Nanobody Recognition of a Helical Surface on HopJ

A surface that mixes small hydrophobic patches with exposed charges poses a double problem: a binder must cover the former without stranding the latter. The site on the bacterial type III effector HopJ was of this kind, a largely helical face with alanine, leucine and phenylalanine among polar and charged side chains. All structures and binding outcomes described here are computational predictions, not measurements, and only experiments could confirm them.

Target sequence: MAQSLLAQLKDGSAKFADVLAFIEARYQHTPTAFQNGTQLNAATENQGSAKVFSFAKIEGLNAENTLSLFAEHYASVLATPEATDHQNIRQFMQNGWDGIKFEGDALTAR

Starting nanobody sequence: QVQLVESGGGLVQVGGSLRLSCVVSGSISDILATGWYRQAPGKRREMVADIFHSGLIFYAGSVKGRFTISRDNAKKTSYLQMNNVKPEDTGVYYCRLLSREEYWGQGTQVTVSS

The predicted pose of the binder on its target:
């Protein structure tokens, strides 16, 4: 299932909203706090990233494929290495999976 | 009140074709996806095909190239064209509409006979 999404991201057909829609179509989301390197995310913050990282973990994706799930936002981060926006993307680029710690399960299968 | 009604299920021979329809009644805003799912006895319900609001389509690997999902927004109807069916396609087929809430039809039985 993830391979079809990754392919459509690679060819530019899918955008970040499509990634979130794909995840939401298969998983029920519970707002969940998580740490990503130095970025601390409350359960009320950055829940799109919570969905992406939780989905990628369930699917066993490597760091590169996980980053591709951020679609146009990952491209924006690559284009602006000096900026401070999208900290969850930038922190994951730096630390990979070792920097990720969730307080609970953000996704449960539908 | 939102209701989804499937039709078109039945008995089909291996290699044959069948077309399922799902008609939505009632009003729904902010539709995220419309799709078809199936459940074989003793197994979990699995995705067969989804059409997302953006127009992107996803198929289960086991049906890609054989099944085609489509929709007619004016008729509030989605279709699943099942071609070259196999015994493993046997099951109850449910249409699903996802918005803020998840809506399911009651299902239609498809049985592939050898």
């Amino acid at each position: 299932m993830a391979q079809s999404l990754l392919a459509q991201l690679k060819d530019g057909s899918a955008k970040f909203a499509d990634v979130l829609a794909f995840i939401e179509a298969r998983y029920q989301h519970t707002p969940t706090a998580f740490q990503n390197g130095t970025q601390l995310n409350a359960a009320t913050e950055n829940q799109g990233s919570a969905k992406v990282f939780s989905f990628a973990k369930i699917e066993g994706l490597n760091a590169e494929n996980t980053l591709s799930l951020f679609a146009e936002h990952y491209a924006s981060v690559l284009a602006t290495p000096e900026a401070t926006d999208h900290q969850n993307i930038r922190q994951f680029m730096q630390n990979g999976w070792d920097g990720i710690k969730f307080e609970g399960d953000a996704l449960t299968a539908r | 009140q939102v209701q989804l009604v499937e039709s078109g299920g039945g008995l089909v021979q291996v290699g044959g074709s069948l077309r399922l329809s799902c008609v939505v009644s009632g009003s729904i805003s902010d539709i995220l996806a419309t799709g078809w799912y199936r459940q074989a006895p003793g197994k979990r319900r699995e995705m067969v095909a989804d059409i997302f609001h953006s127009g992107l389509i996803f198929y289960a690997g086991s049906v890609k190239g054989r099944f085609t999902i489509s929709r007619d927004n004016a008729k509030k109807t989605s279709y699943l064209q099942m071609n070259n069916v196999k015994p493993e396609d046997t099951g109850v087929y449910y249409c699903r509409l996802l918005s803020r809430e998840e809506y399911w039809g009651q299902g239609t039985q498809v049985t592939v006979s050898s």

Residues were numbered sequentially along each chain, without an antibody scheme. The nanobody met the target mainly through CDR2, with help from CDR1 and CDR3. Each mutant was made from the baseline, the best design up to that point, and compared with it.

The first mutant was S54T+L56V+I57A+E102Q. In CDR2, Ser54 had hydrogen-bonded to the target's Asp18, Leu56 had covered Gln8, Ser13, Ala14 and Asp18, and the backbone of Ile57 had bonded to Gln8. Glu102 in CDR3 had grazed the target's Arg110. The mutant was far inferior by the score and was dropped. No reliable complex emerged, and no single mutation could be blamed.

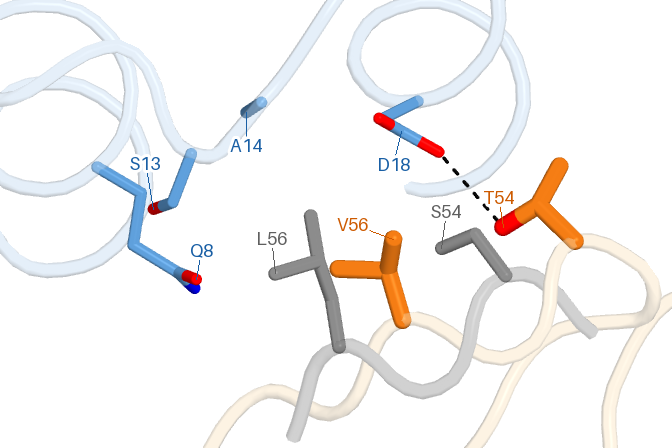
L56V and S54T beside the target's Gln8, Ser13, Ala14 and Asp18, with old side chains gray, new ones orange and target residues blue. Each close-up shows one of several predicted models, with close polar atoms joined by dashes; the description keeps to bonds found in a majority of the models.

L56Y alone replaced that same leucine with an aromatic ring. It was predicted to bind better and became the baseline. Tyr56 lay against the target's Gln8, Ala14 and Asp18 and hydrogen-bonded to Gln8, while Phe58 traded its contact with Gln8 for the target's Met1. The new bond and broad ring apparently outweighed the loss of the bond between Ser54 and Asp18.

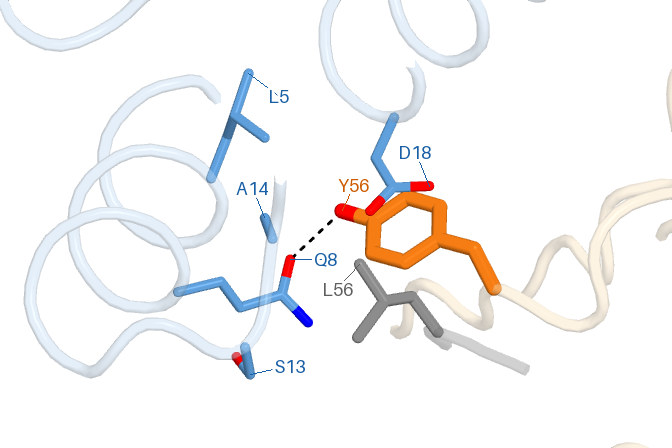
L56Y with the target's Leu5, Gln8, Ser13, Ala14 and Asp18.

Y56N+Y59H changed this tyrosine together with Tyr59, which had only brushed the target's Ser4. The pair was expected to reduce affinity sharply and gave no dependable binding mode. Asparagine can form hydrogen bonds but covers much less surface, a possible cause that could not be separated from the effect of His59.

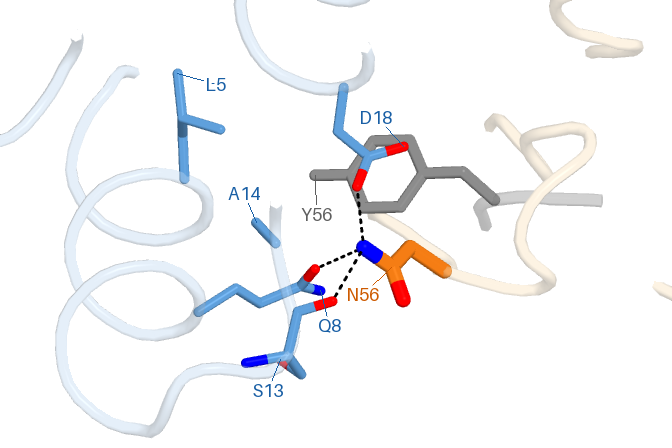
Y56N with the target's Leu5, Gln8, Ser13, Ala14 and Asp18.

L32P+D50E+F58L+L98F involved all three loops. Leu32 in CDR1 had rested on the target's Glu24, and Asp50 in CDR2 had formed a salt bridge with Arg26. Phe58 had covered the target's Met1, Ser4, Leu5 and Phe22, and Leu98 in CDR3 had met Ala25 and Arg110. Predicted binding was much worse, and the placement was uncertain. Proline may have distorted CDR1, or the longer glutamate may have misaligned the salt bridge.

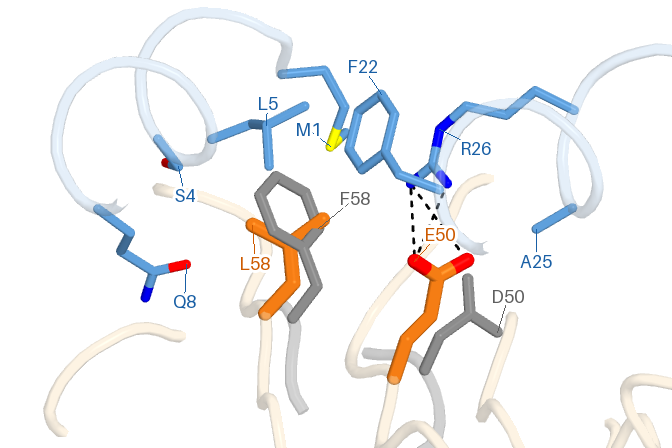
F58L and D50E with the target's Met1, Ser4, Leu5, Gln8, Phe22, Ala25 and Arg26.

L32Y+F52Y+F58L+L98M revisited three of those positions and added Phe52 of CDR2, which had lain across the target's Ala21, Phe22 and Ala25. It was far inferior by the score and could not be positioned reliably. Both this mutant and the previous one removed the Phe58 ring from a largely hydrophobic patch, a suggestive coincidence, although both also altered Leu32 and Leu98.

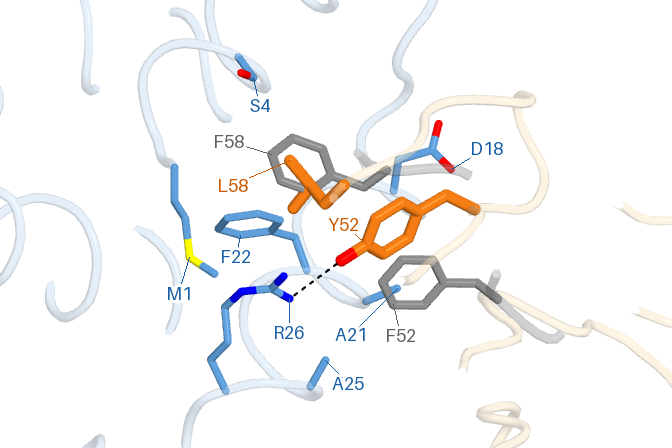
F58L and F52Y with the target's Met1, Ser4, Asp18, Ala21, Phe22, Ala25 and Arg26.

In S54Y+Y56N+R96W+L98W, Ser54 had been at the edge of the target's Asp18, and Tyr56 had bonded to Gln8. In CDR3, Arg96 had hydrogen-bonded to the backbone of the target's Ala25, which Leu98 also touched. A large loss of affinity was predicted, with no trustworthy complex. Three bulky new rings may have crowded the interface.

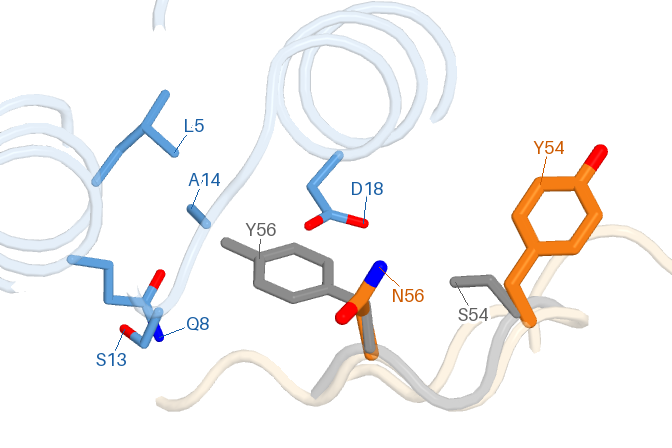
Y56N and S54Y, overlaid on the baseline's pose, with the target's Leu5, Gln8, Ser13, Ala14 and Asp18.

A33V enlarged a CDR1 residue that had made no consistent contact with the target. It was superior by the score and was kept. Val33 just reached the target's Ala25, while Arg96 sat close to the target's like-charged Arg110. The branched side chain may have filled a small gap or steadied the loop, although so light a contact explained little.

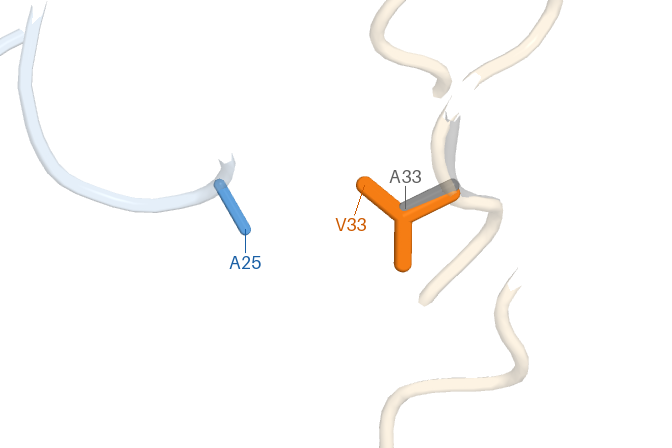
A33V beside the target's Ala25.

F52L+I57K replaced the ring over the target's Ala21, Phe22 and Ala25, and the isoleucine whose backbone bonded to Gln8. The mutant was predicted to bind far worse than the baseline, which retained Tyr56. Its orientation was unresolved, leaving no contacts to explain the loss.

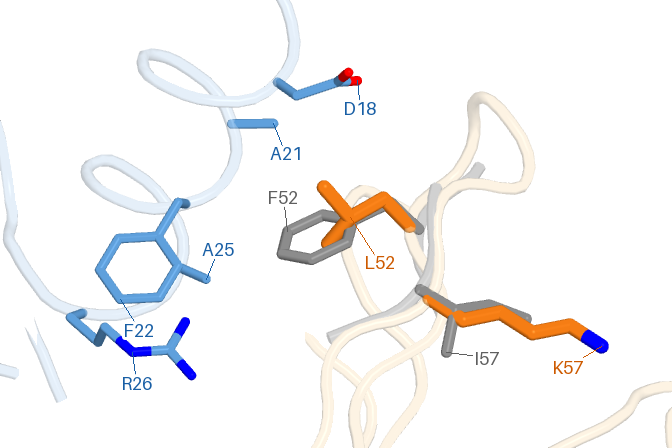
F52L and I57K, overlaid on the baseline's pose, with the target's Asp18, Ala21, Phe22, Ala25 and Arg26.

L98V+E102S shortened two CDR3 residues. Leu98 had touched the target's Ala25 and Arg110, and Glu102 had skimmed Arg110. Expected affinity fell steeply, and no credible complex was found. Valine may have lacked the necessary reach, and removing an acid may have left the nearby arginines less well compensated.

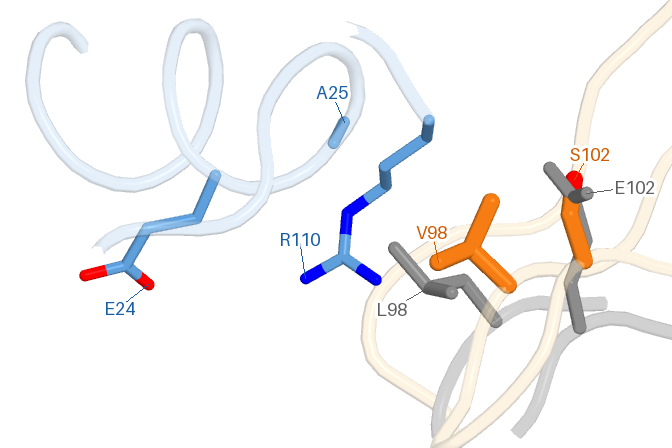
L98V and E102S with the target's Glu24, Ala25 and Arg110.

F52L+Y56L exchanged two aromatics for leucines. Phe52 had covered the target's Ala21, Phe22 and Ala25, and Tyr56 had contacted Gln8 and Asp18. The combination was expected to enhance affinity and became the baseline. Leu52 now met the target's Asp18 and Ala21, Leu56 met Ser13, Ala14 and Asp18, and Ser54 regained its bond to Asp18, although Phe58 lost Met1. Since tyrosine had earlier outscored leucine at 56, and Leu52 had fared poorly alongside Tyr56 and Lys57, these positions probably depended on each other.

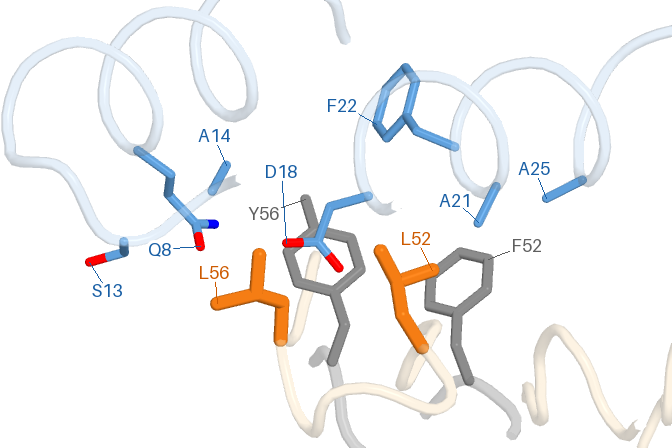
Y56L and F52L with the target's Gln8, Ser13, Ala14, Asp18, Ala21, Phe22 and Ala25.

I31T altered a CDR1 residue with no lasting target contact. Predicted binding was essentially unchanged, and the baseline kept Ile31. The threonine also stayed clear of the target, which probably explained the indifference.

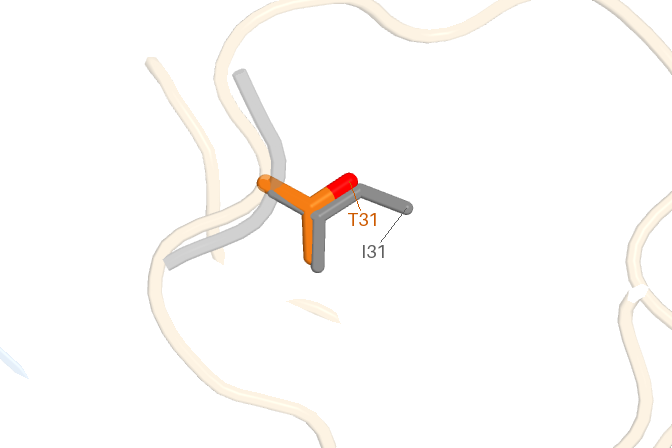
I31T, with no target residue close enough to be drawn.

D50Y+R96I removed the salt bridge to the target's Arg26 and the hydrogen bond to the Ala25 backbone, along with a positive charge near Arg110. It was far inferior by the score. Tyr50 lay on the target's Phe22 and Ala25 and bonded to the Phe22 backbone, while Ile96 made no stable contact. The nanobody's Tyr37 gained a bond to the Ala25 backbone and Glu102 a salt bridge with Arg110, but Leu56 lost Ser13 and Ile57 its bond to Gln8. The new interactions apparently could not replace the original polar anchors.

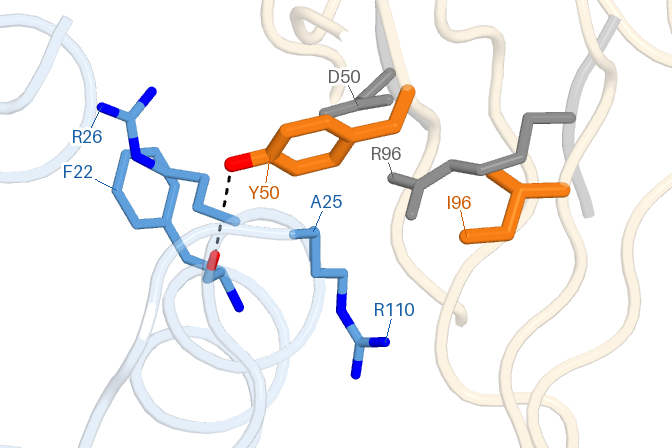
D50Y and R96I with the target's Phe22, Ala25, Arg26 and Arg110.

L56M substituted an unbranched chain for the leucine over the target's Ser13, Ala14 and Asp18. It was predicted to bind much worse. Met56 kept Ala14 and Asp18 and exchanged Ser13 for Gln8, a modest shift that hardly accounted for the loss. Its flexibility may have been costly where leucine and tyrosine offered more defined shapes.

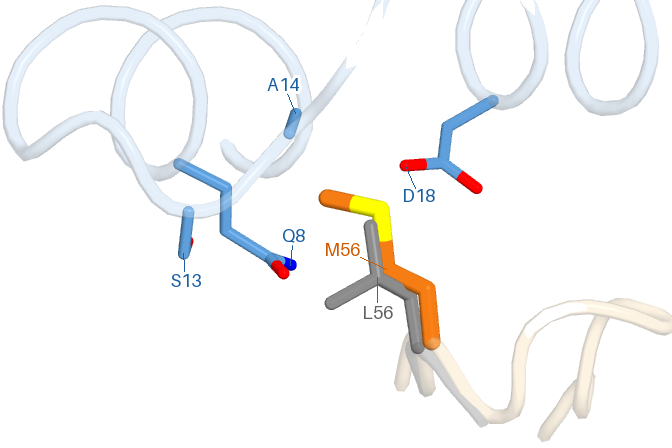
L56M with the target's Gln8, Ser13, Ala14 and Asp18.

S54G deleted the hydroxyl that bonded to the target's Asp18. The mutation was expected to reduce affinity greatly. Gly54 scarcely reached Asp18, and although Leu52 gained the target's Phe22, Leu32 lost Ala21 and Glu24. The Tyr56 designs had managed without this bond, so it may have mattered chiefly with the paired leucines, or glycine may have loosened the loop.

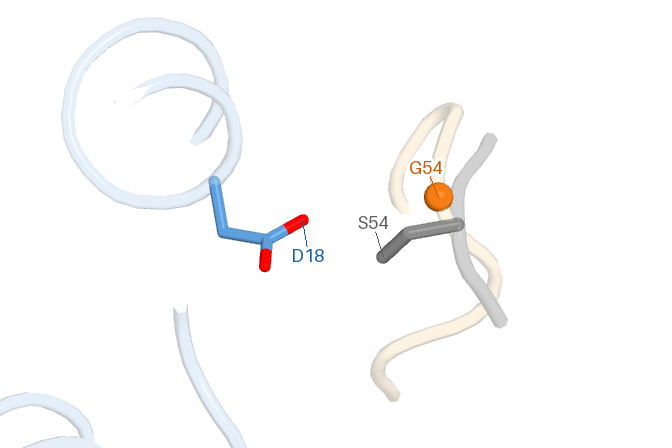
S54G beside the target's Asp18.

L52F+L56A changed both leucines, the first against the target's Asp18 and Ala21, the second against Ser13, Ala14 and Asp18. By the score it was far inferior. Phe52 recovered its earlier contacts and the backbone of Tyr59 bonded to the target's Ser4, but Ala56 only grazed Asp18. Because Phe52 had worked beside larger residues at 56, the uncovered patch was the likelier cause.

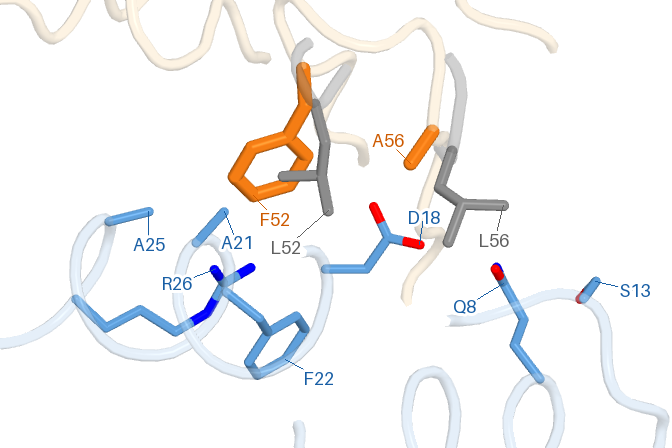
L52F and L56A with the target's Gln8, Ser13, Asp18, Ala21, Phe22, Ala25 and Arg26.

D30S+V33T+I57K+R100G changed Val33, by now resting on the target's Ala25, and Ile57, whose backbone bonded to Gln8. Asp30 in CDR1 and Arg100 in CDR3 had made no persistent contact. The mutant was predicted to bind better, and all four mutations were kept. Thr33, shaped much like valine, still met Ala25, Lys57 preserved the backbone bond, and Ser30 and Gly100 stayed away from the target. These contacts did not explain the gain, and no single mutation could be credited.

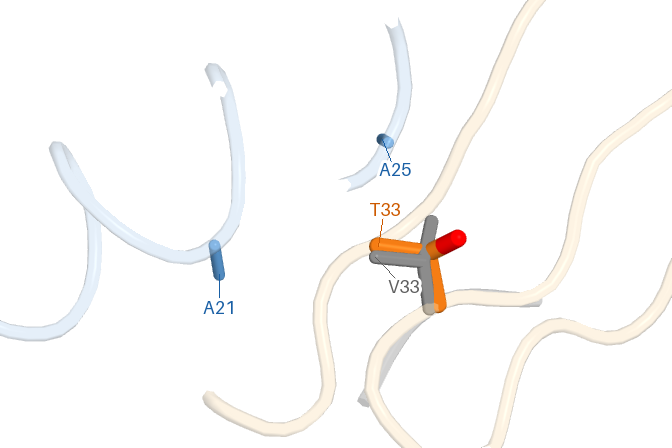
V33T with the target's Ala21 and Ala25.

This mutant was the best overall, far superior to the start by the score and with a confidently modelled interface. Its net mutations were D30S+A33T+F52L+I57K+R100G.

Final nanobody sequence: QVQLVESGGGLVQVGGSLRLSCVVSGSISSILTTGWYRQAPGKRREMVADILHSGLKFYAGSVKGRFTISRDNAKKTSYLQMNNVKPEDTGVYYCRLLSGEEYWGQGTQVTVSS

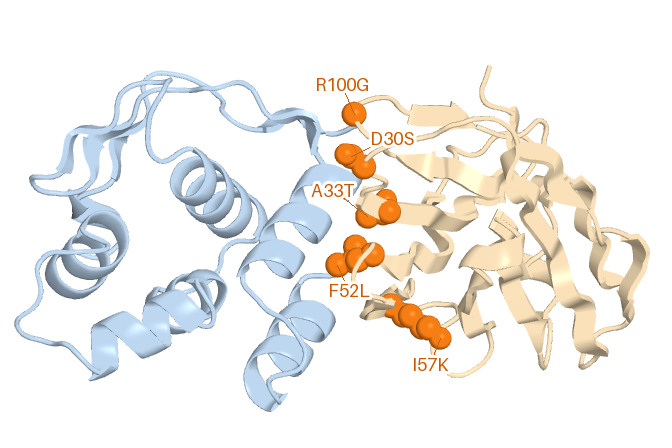
The final complex, with the target pale blue, the nanobody pale orange and side chains that differ from the start as orange spheres.

The predictions favored a CDR2 that combined polar anchors with fitted hydrophobic side chains. The anchors were Asp50 opposite the target's Arg26, Ser54 opposite Asp18, and the backbone of residue 57 opposite Gln8. Leu52 and Leu56 together covered the target's Ser13, Ala14, Asp18 and Ala21, while the Phe58 ring covered Ser4, Leu5, Gln8 and Phe22. Around the target's Ala25, the preferred arrangement was a small branched residue at 33, Leu98, and Arg96 as a hydrogen-bond donor, with Leu32 against nearby Ala21 and Glu24.

The predictions disfavored glycine at 54, methionine or probably a small residue at 56, and the joint removal of Asp50 and Arg96. Evidence for retaining Leu32, Phe58 and Leu98 was weaker, coming only from combined mutations. Positions 52 and 56 were best chosen together, since the preferred side chain at one appeared to depend on the other.